Client: My target is 5-hydroxyisourate hydrolase: MSQITSHVLDLSVGRPAAGVPLSLFKLDEIDQSKVTETIGRGVTNEDGRATDLVETNIVLKKGSYKLHFNLSSYFKGRGIKIFFPSADIIFVIEGTGEHYHIPLLLSPFGYSTYRGS

The starting nanobody, numbered sequentially rather than by an antibody scheme, is: QVQLQESGGGLVQPGGSLRLSCAASGDIFLPIYSGWYRQAPGHQRELVAVKIGETRTYYTESVKGRFTISRDNARKMVYLQMNSLKPEDTAVYYCNALFRYRPSGGDDYDFYWGQGTQVTVSS

Co-folded model of the target and the binder:
């Protein structure tokens, strides 16, 4: 299992959001607008889960990371007018090898996230 | 495990009011999200109202100003106050919540649905 996982949930229909592309990036510690490395990519499965973002033998270093969700790909396939083409969630990793779960809740009025454990 | 049970549905005249209740049972943890959906015969289930965390609420356009969602975390209850009811509000109303499920060795989240309660608005 990847050290970083996600779960995308579509609140408009109360179901998982399958087929959402994700990218995980390492950010510069001084200027968090800058990406220093692409860590991994994934797509949510039928349960709306992304479980393969990071290779299983990799332990991410302490620092700031960004999880990018390609929402336009998801909405385009469903014929829904796009307002939020993507979501970027920035979070901190302590570098101790612990697992982090970063879900995304999609709704008609926006999106939200929280730290899972 | 978490179980949700709706109550408070019934038959009411146009312009009337109902208060739906949703009781949650199971282990002690707070829902990340809770809400109400409805389904009329021949239609897909649609979102009515949601509460995310303590302060954020959303209402579908057709119910804004008439419906109010609220939550009592200590009693594990979610409510939907429905005022100025219209025939178009006739549907089965479902409570829905997203809870953290903590199986051995993991952390997970799933939607939990109630069984539904019928609301009928007719003269």
């Amino acid at each position: 299992m990847s050290q970083i996982t996600s779960h995308v949930l579509d609140l408009s229909v109360g179901r998982p959001a399958a087929g959402v592309p994700l990218s995980l990036f390492k950010l510069d510690e001084i200027d968090q607008s800058k990406v220093t490395e692409t860590i991994g990519r994934g797509v949510t499965n039928e349960d709306g889960r992304a479980t393969d973002l990071v290779e299983t033998n990799i332990v991410l270093k302490k620092g700031s990371y960004k999880l990018h969700f390609n929402l336009s790909s998801y909405f385009k396939g469903r014929g829904i007018k796009i307002f939020f083409p993507s979501a970027d969630i920035i979070f901190v990793i302590e570098g101790t090898g612990e697992h982090y779960h970063i879900p995304l809740l999609l709704s008609p009025f926006g999106y939200s996230t929280y730290r899972g454990s | 495990q978490v179980q949700l049970q709706e109550s408070g549905g019934g038959l009411v005249q146009p312009g009337g009011s109902l208060r739906l209740s949703c009781a949650a049972s199971g282990d002690i943890f707070l829902p990340i999200y809770s809400g109400w959906y409805r389904q009329a015969p021949g239609h897909q289930r649609e979102l009515v109202a949601v509460k995310i965390g303590e302060t954020r609420t959303y209402y579908t356009e057709s119910v804004k100003g008439r419906f109010t969602i609220s939550r009592d975390n200590a009693r594990k209850m979610v409510y939907l106050q429905m005022n100025s009811l219209k025939p178009e509000d006739t549907a089965v109303y479902y409570c829905n919540a997203l809870f953290r499920y903590r199986p051995s060795g993991g952390d997970d989240y799933d939607f939990y649905w109630g069984q539904g309660t019928q609301v009928t608005v007719s003269s």

How does it sit?

Consultant: It has no reliably predicted placement. All structures and outcomes here come from computation, not experiment.

Client: Round 1 edits the binder with I to L at position 32 in CDR1, plus S to G at position 104 and D to E at position 107 in CDR3. What happens?

Consultant: The set is computed to be neutral. Neither version settles on the target, so there are no contacts to compare. The start remains the running best.

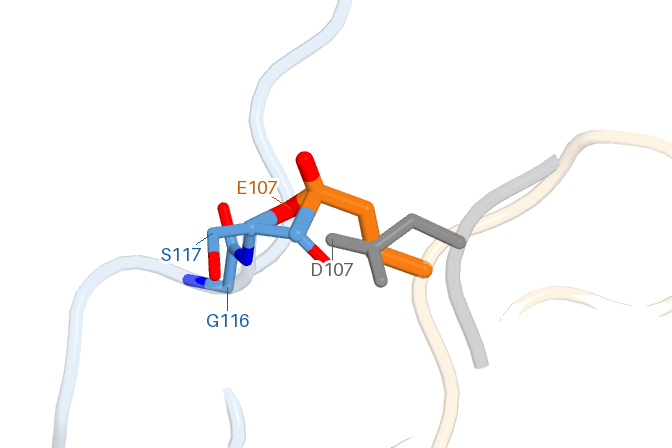
D to E at position 107 near target G116 and S117, with the old side chain gray, the new orange and the target blue. The close-ups each come from a single predicted structure, whose polar contacts are dashed; the description keeps to bonds found in a majority of the models.

Client: Round 2 tries Y to F at position 109 and F to Y at position 111, both in CDR3.

Consultant: No change is expected. Moving a hydroxyl between these rings leaves the placement unresolved, and neither edit stays.

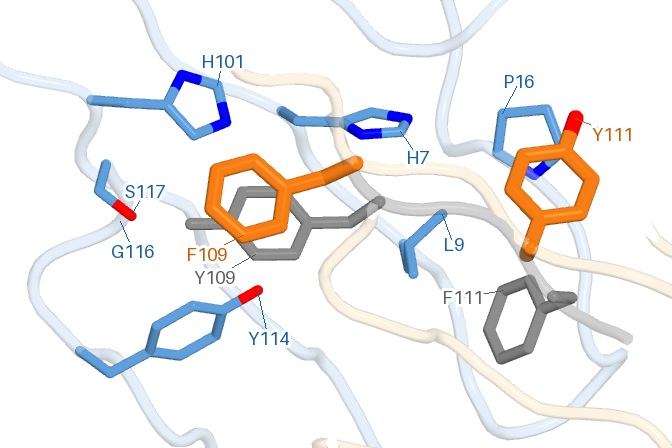
Y to F at position 109 and F to Y at position 111, with target H7, L9, P16 and Y114.

Client: What about round 3: Y to F at position 33, G to R at position 106 and D to E at position 107?

Consultant: Together they are expected to help, giving a new running best. A defined pose appears: F33 in CDR1 rests on target L11, R106 meets target M1, and E107 hydrogen-bonds to target S117. No single edit can take the credit.

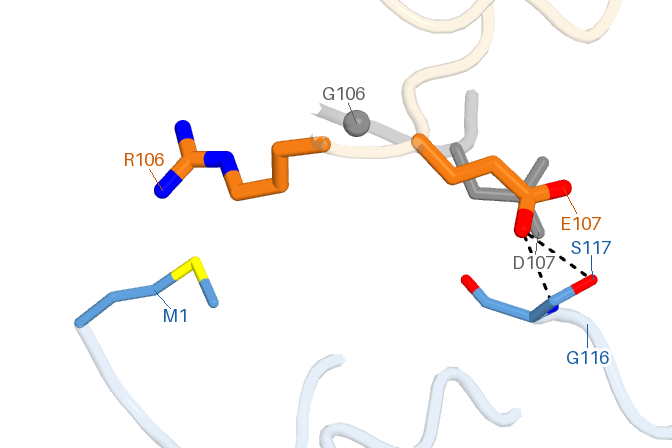
D to E at position 107 and G to R at position 106, with target M1, G116 and S117.

Client: Round 4 brings F to S at position 29, I to L at position 32 and R to S at position 100.

Consultant: These are computed to be neutral and are dropped. Leucine covers target Y114 as isoleucine does, and binder positions 29 and 100 make no lasting contact either way.

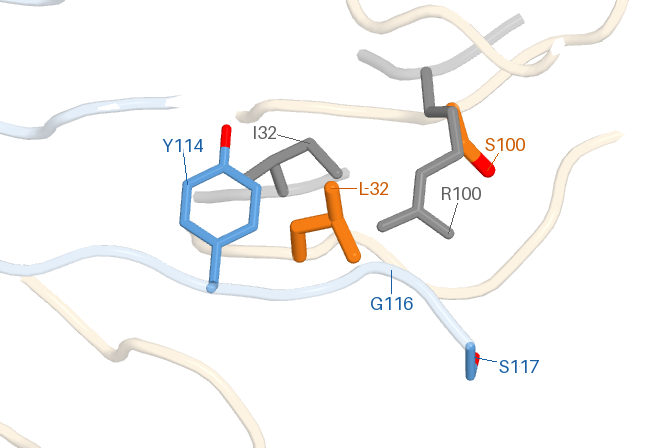
I to L at position 32 and R to S at position 100, with target Y114, G116 and S117.

Client: And round 5, Y to E at position 109 with D to Y at position 110?

Consultant: This pair is computed to be strongly favorable and joins the running best. Binder Y109 lies against target H101. Glutamate keeps the backbone hydrogen bond to target R49, adds hydrogen bonds to target H7, H101 and Y114, and nestles against target L9 and P103. A carboxylate plausibly suits that cluster of donors. Binder Y110 only grazes R49, so E109 looks like the main contributor, though it is not tested alone.

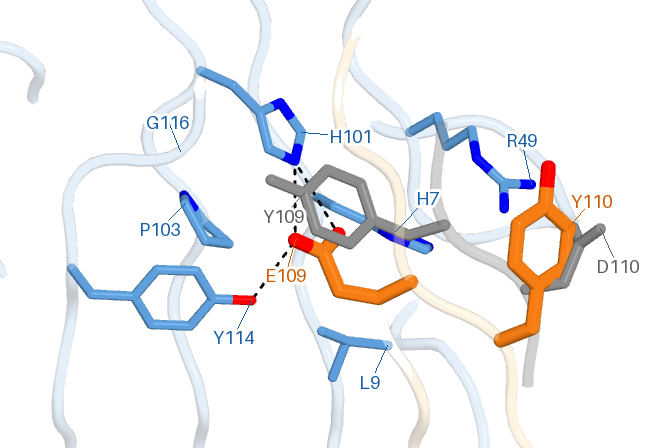
Y to E at position 109 and D to Y at position 110, with target H7, R49, H101 and Y114.

Client: Round 6 pairs R to N at position 56, in CDR2, with E to P at position 109.

Consultant: That is expected to hurt badly. Proline has neither a carboxylate nor a backbone NH, and all of E109's hydrogen bonds vanish. Binder position 56 also loses its faint contact with target F109 and S112.

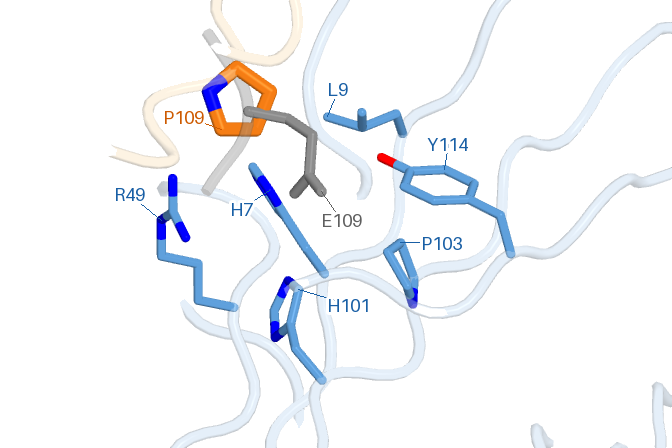
E to P at position 109, with target H7, R49, H101 and Y114.

Client: How does round 7 fare, with I to A at position 32 and Y to F at position 110?

Consultant: It is computed to be unfavorable. Alanine seems too short to reach target Y114, which isoleucine covers. Either ring at binder position 110 merely brushes target R49.

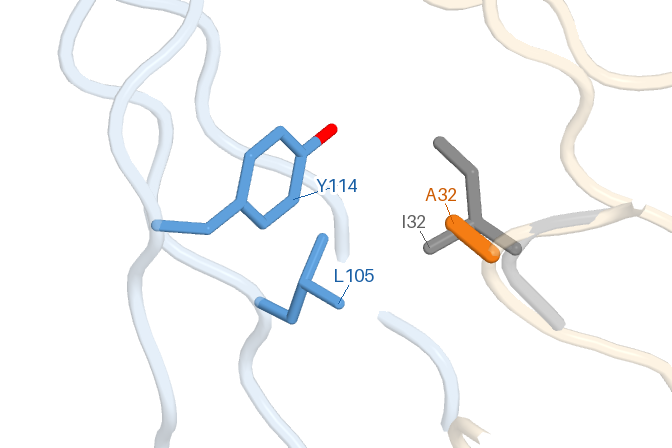
I to A at position 32, with target L105 and Y114.

Client: Round 8 has F to D at position 33 and D to Y at position 108.

Consultant: The pair is expected to hurt greatly. Binder D108 forms a salt bridge with target R49 and a hydrogen bond with target H7, and tyrosine makes neither. D33 still meets target L11, but a charge probably suits that greasy side chain poorly.

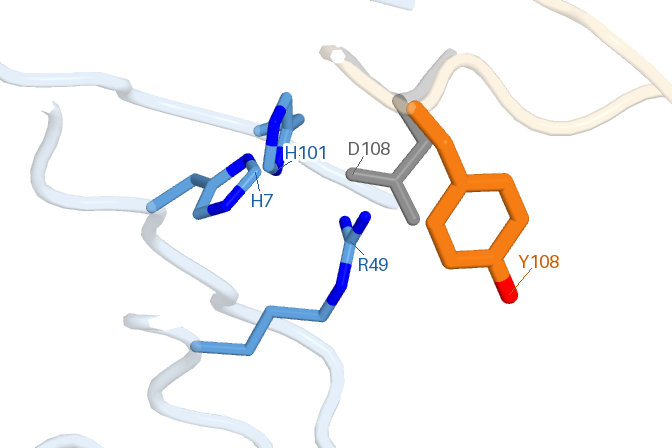
D to Y at position 108, with target H7, R49 and H101.

Client: What of D to T at position 108 and E to Y at position 109, in round 9?

Consultant: They are computed to be highly unfavorable. Uncharged threonine gives up the salt bridge to target R49. Tyrosine fills the neighboring pocket and bonds to target Y114, but loses the hydrogen bonds to target H7 and H101.

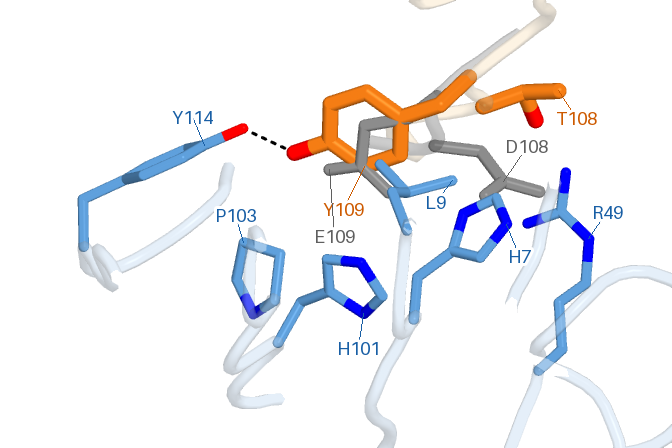
E to Y at position 109 and D to T at position 108, with target H7, R49, H101 and Y114.

Client: Round 10 combines L to F at position 98 and D to W at position 108.

Consultant: This is expected to hurt severely. Binder F98 keeps leucine's contact with target L9 and adds H7. Tryptophan leans on target R49 without aspartate's salt bridge or hydrogen bond, suggesting that bulk cannot replace charge here.

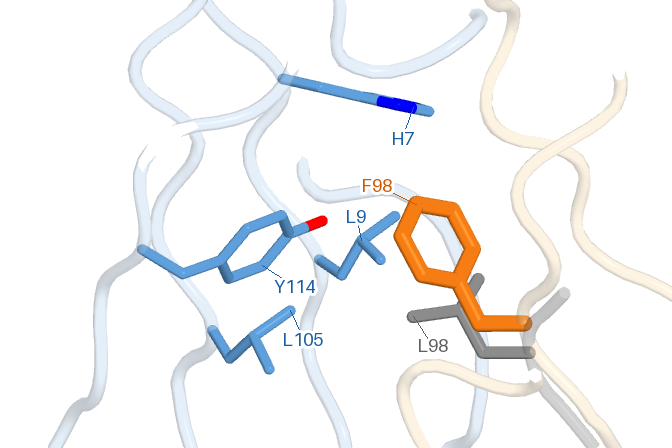
L to F at position 98, with target H7, L9, L105 and Y114.

Client: Round 11 tries Y to I at position 58 and G to L at position 105.

Consultant: The result is computed to be very unfavorable, so round 5 remains the running best. In CDR2, isoleucine loses tyrosine's packing against target P108 and F109. Binder L105 finds no stable partner and may restrict a loop that glycine keeps flexible.

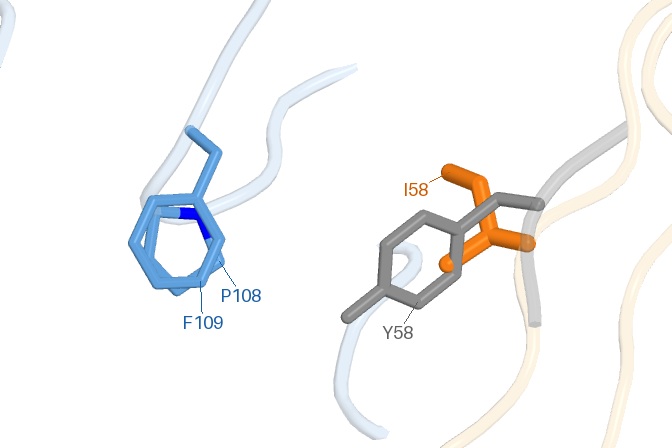
Y to I at position 58, with target P108 and F109.

Client: And round 12, G to F at position 53 with Y to N at position 58?

Consultant: These edits are expected to help, and both enter the running best. Where glycine has no lasting contact, F53 lays a ring against target S112 and Y114. N58 lets go of target P108 but holds F109, and binder R56 gains a hydrogen bond to S112. The added ring may explain the gain, but the edits are not separated.

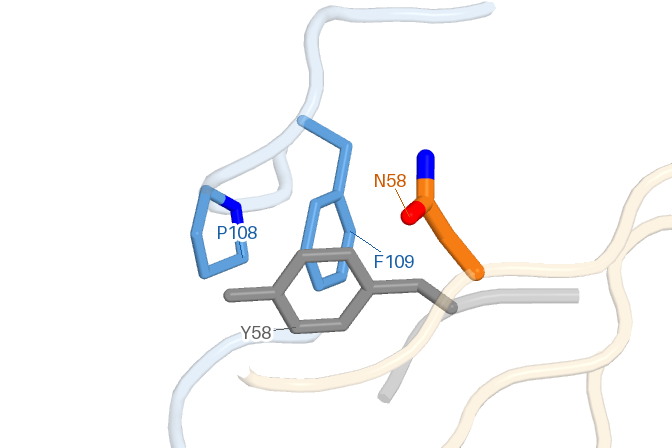
Y to N at position 58, with target P108 and F109.

Client: Round 13 makes R to T at position 106 and E to L at position 109.

Consultant: That is computed to be unfavorable. Leucine preserves packing with target L9 and P103, but its side chain cannot form glutamate's hydrogen bonds. T106 stays near target H99 while losing arginine's hold on M1 and S2.

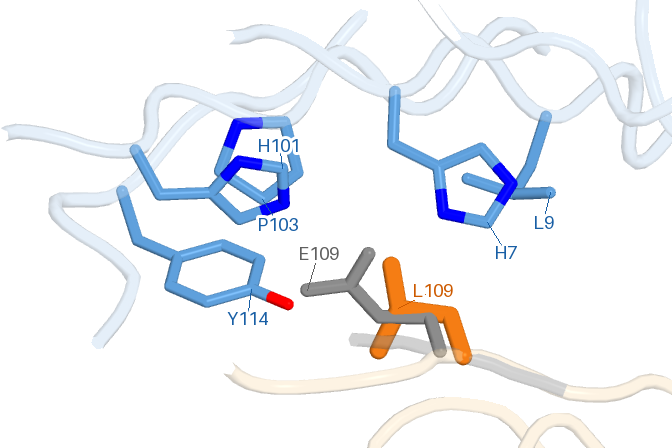
E to L at position 109, with target H7, L9, H101, P103 and Y114.

Client: What about round 14: L to R at position 30, R to N at position 56 and R to T at position 100?

Consultant: They are expected to make little difference and are not kept. Binder positions 30 and 100 at most skim the target. N56 loses arginine's hydrogen bond to target S112, which therefore seems dispensable.

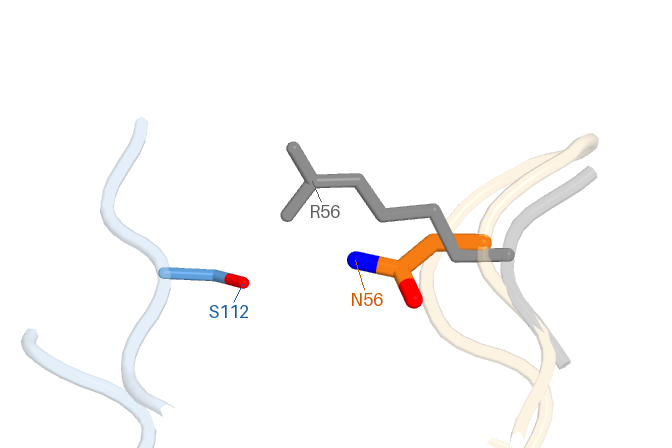
R to N at position 56, with target S112.

Client: Round 15 has I to V at position 32, F to L at position 53 and E to L at position 109.

Consultant: The combination is expected to hurt. V32 and L53 still reach target Y114, though L53 misses S112. L109 again lacks the hydrogen bonds to target H7, H101 and Y114, a likely cost.

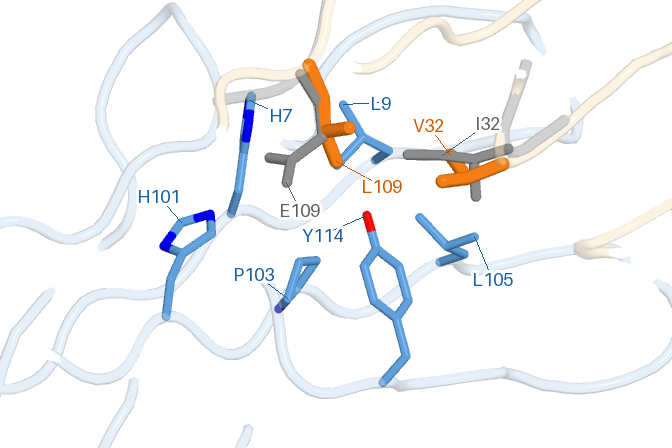
E to L at position 109 and I to V at position 32, with target H7, H101 and Y114.

Client: Round 16 tries F to L at position 33, N to T at position 58 and N to S at position 96.

Consultant: It is computed to be unfavorable. L33 and T58 retain target L11 and F109 respectively, and S96 loses only a glancing contact with target G14, so these contacts explain little. Packing lost at binder L47, V50 and I52 may matter more.

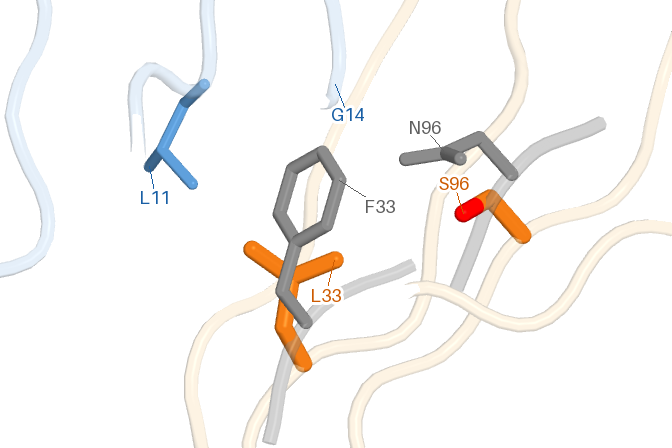
F to L at position 33 and N to S at position 96, with target L11 and G14.

Client: Which design comes out best?

Consultant: The round 12 design, predicted to be far better than the start and confidently placed: QVQLQESGGGLVQPGGSLRLSCAASGDIFLPIFSGWYRQAPGHQRELVAVKIFETRTNYTESVKGRFTISRDNARKMVYLQMNSLKPEDTAVYYCNALFRYRPSGREDEYFYWGQGTQVTVSS

It carries F33, F53, N58, R106, E107, E109 and Y110.

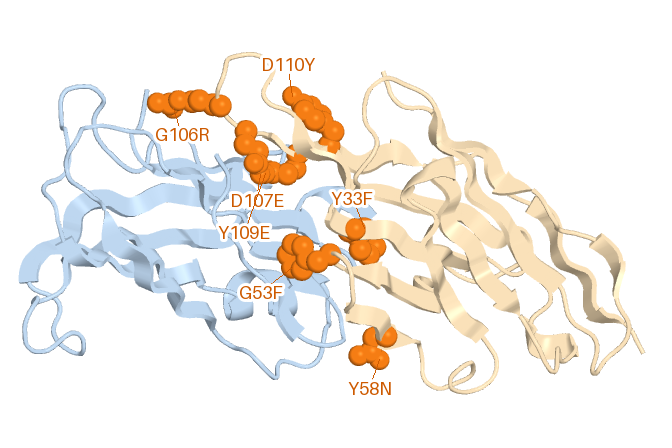
The whole final complex, with the target pale blue, the binder pale orange and side chains that differ from the start as orange spheres.

Client: What does this target want from a binder?

Consultant: The predictions favor an acidic pair in CDR3: D108 facing target R49 and H7, and E109 bonding to target H7, H101 and Y114. Nearby, binder R106 reaches the target's N-terminus, while R102 and E107 hold its C-terminal S117.

Around this polar center they favor hydrophobic packing: binder I32 and F53 on target Y114, and binder F33, I52, L98 and F111 over target L9 and L11. Binder L47, V50 and N58 cover target P108 and F109, and framework Y37 bonds to the target's backbone.

They disfavor replacing either acid at 108 or 109 with an uncharged residue, shrinking position 32 to alanine, or losing contact at position 58. Since every round combines edits, these preferences for single positions remain inferences.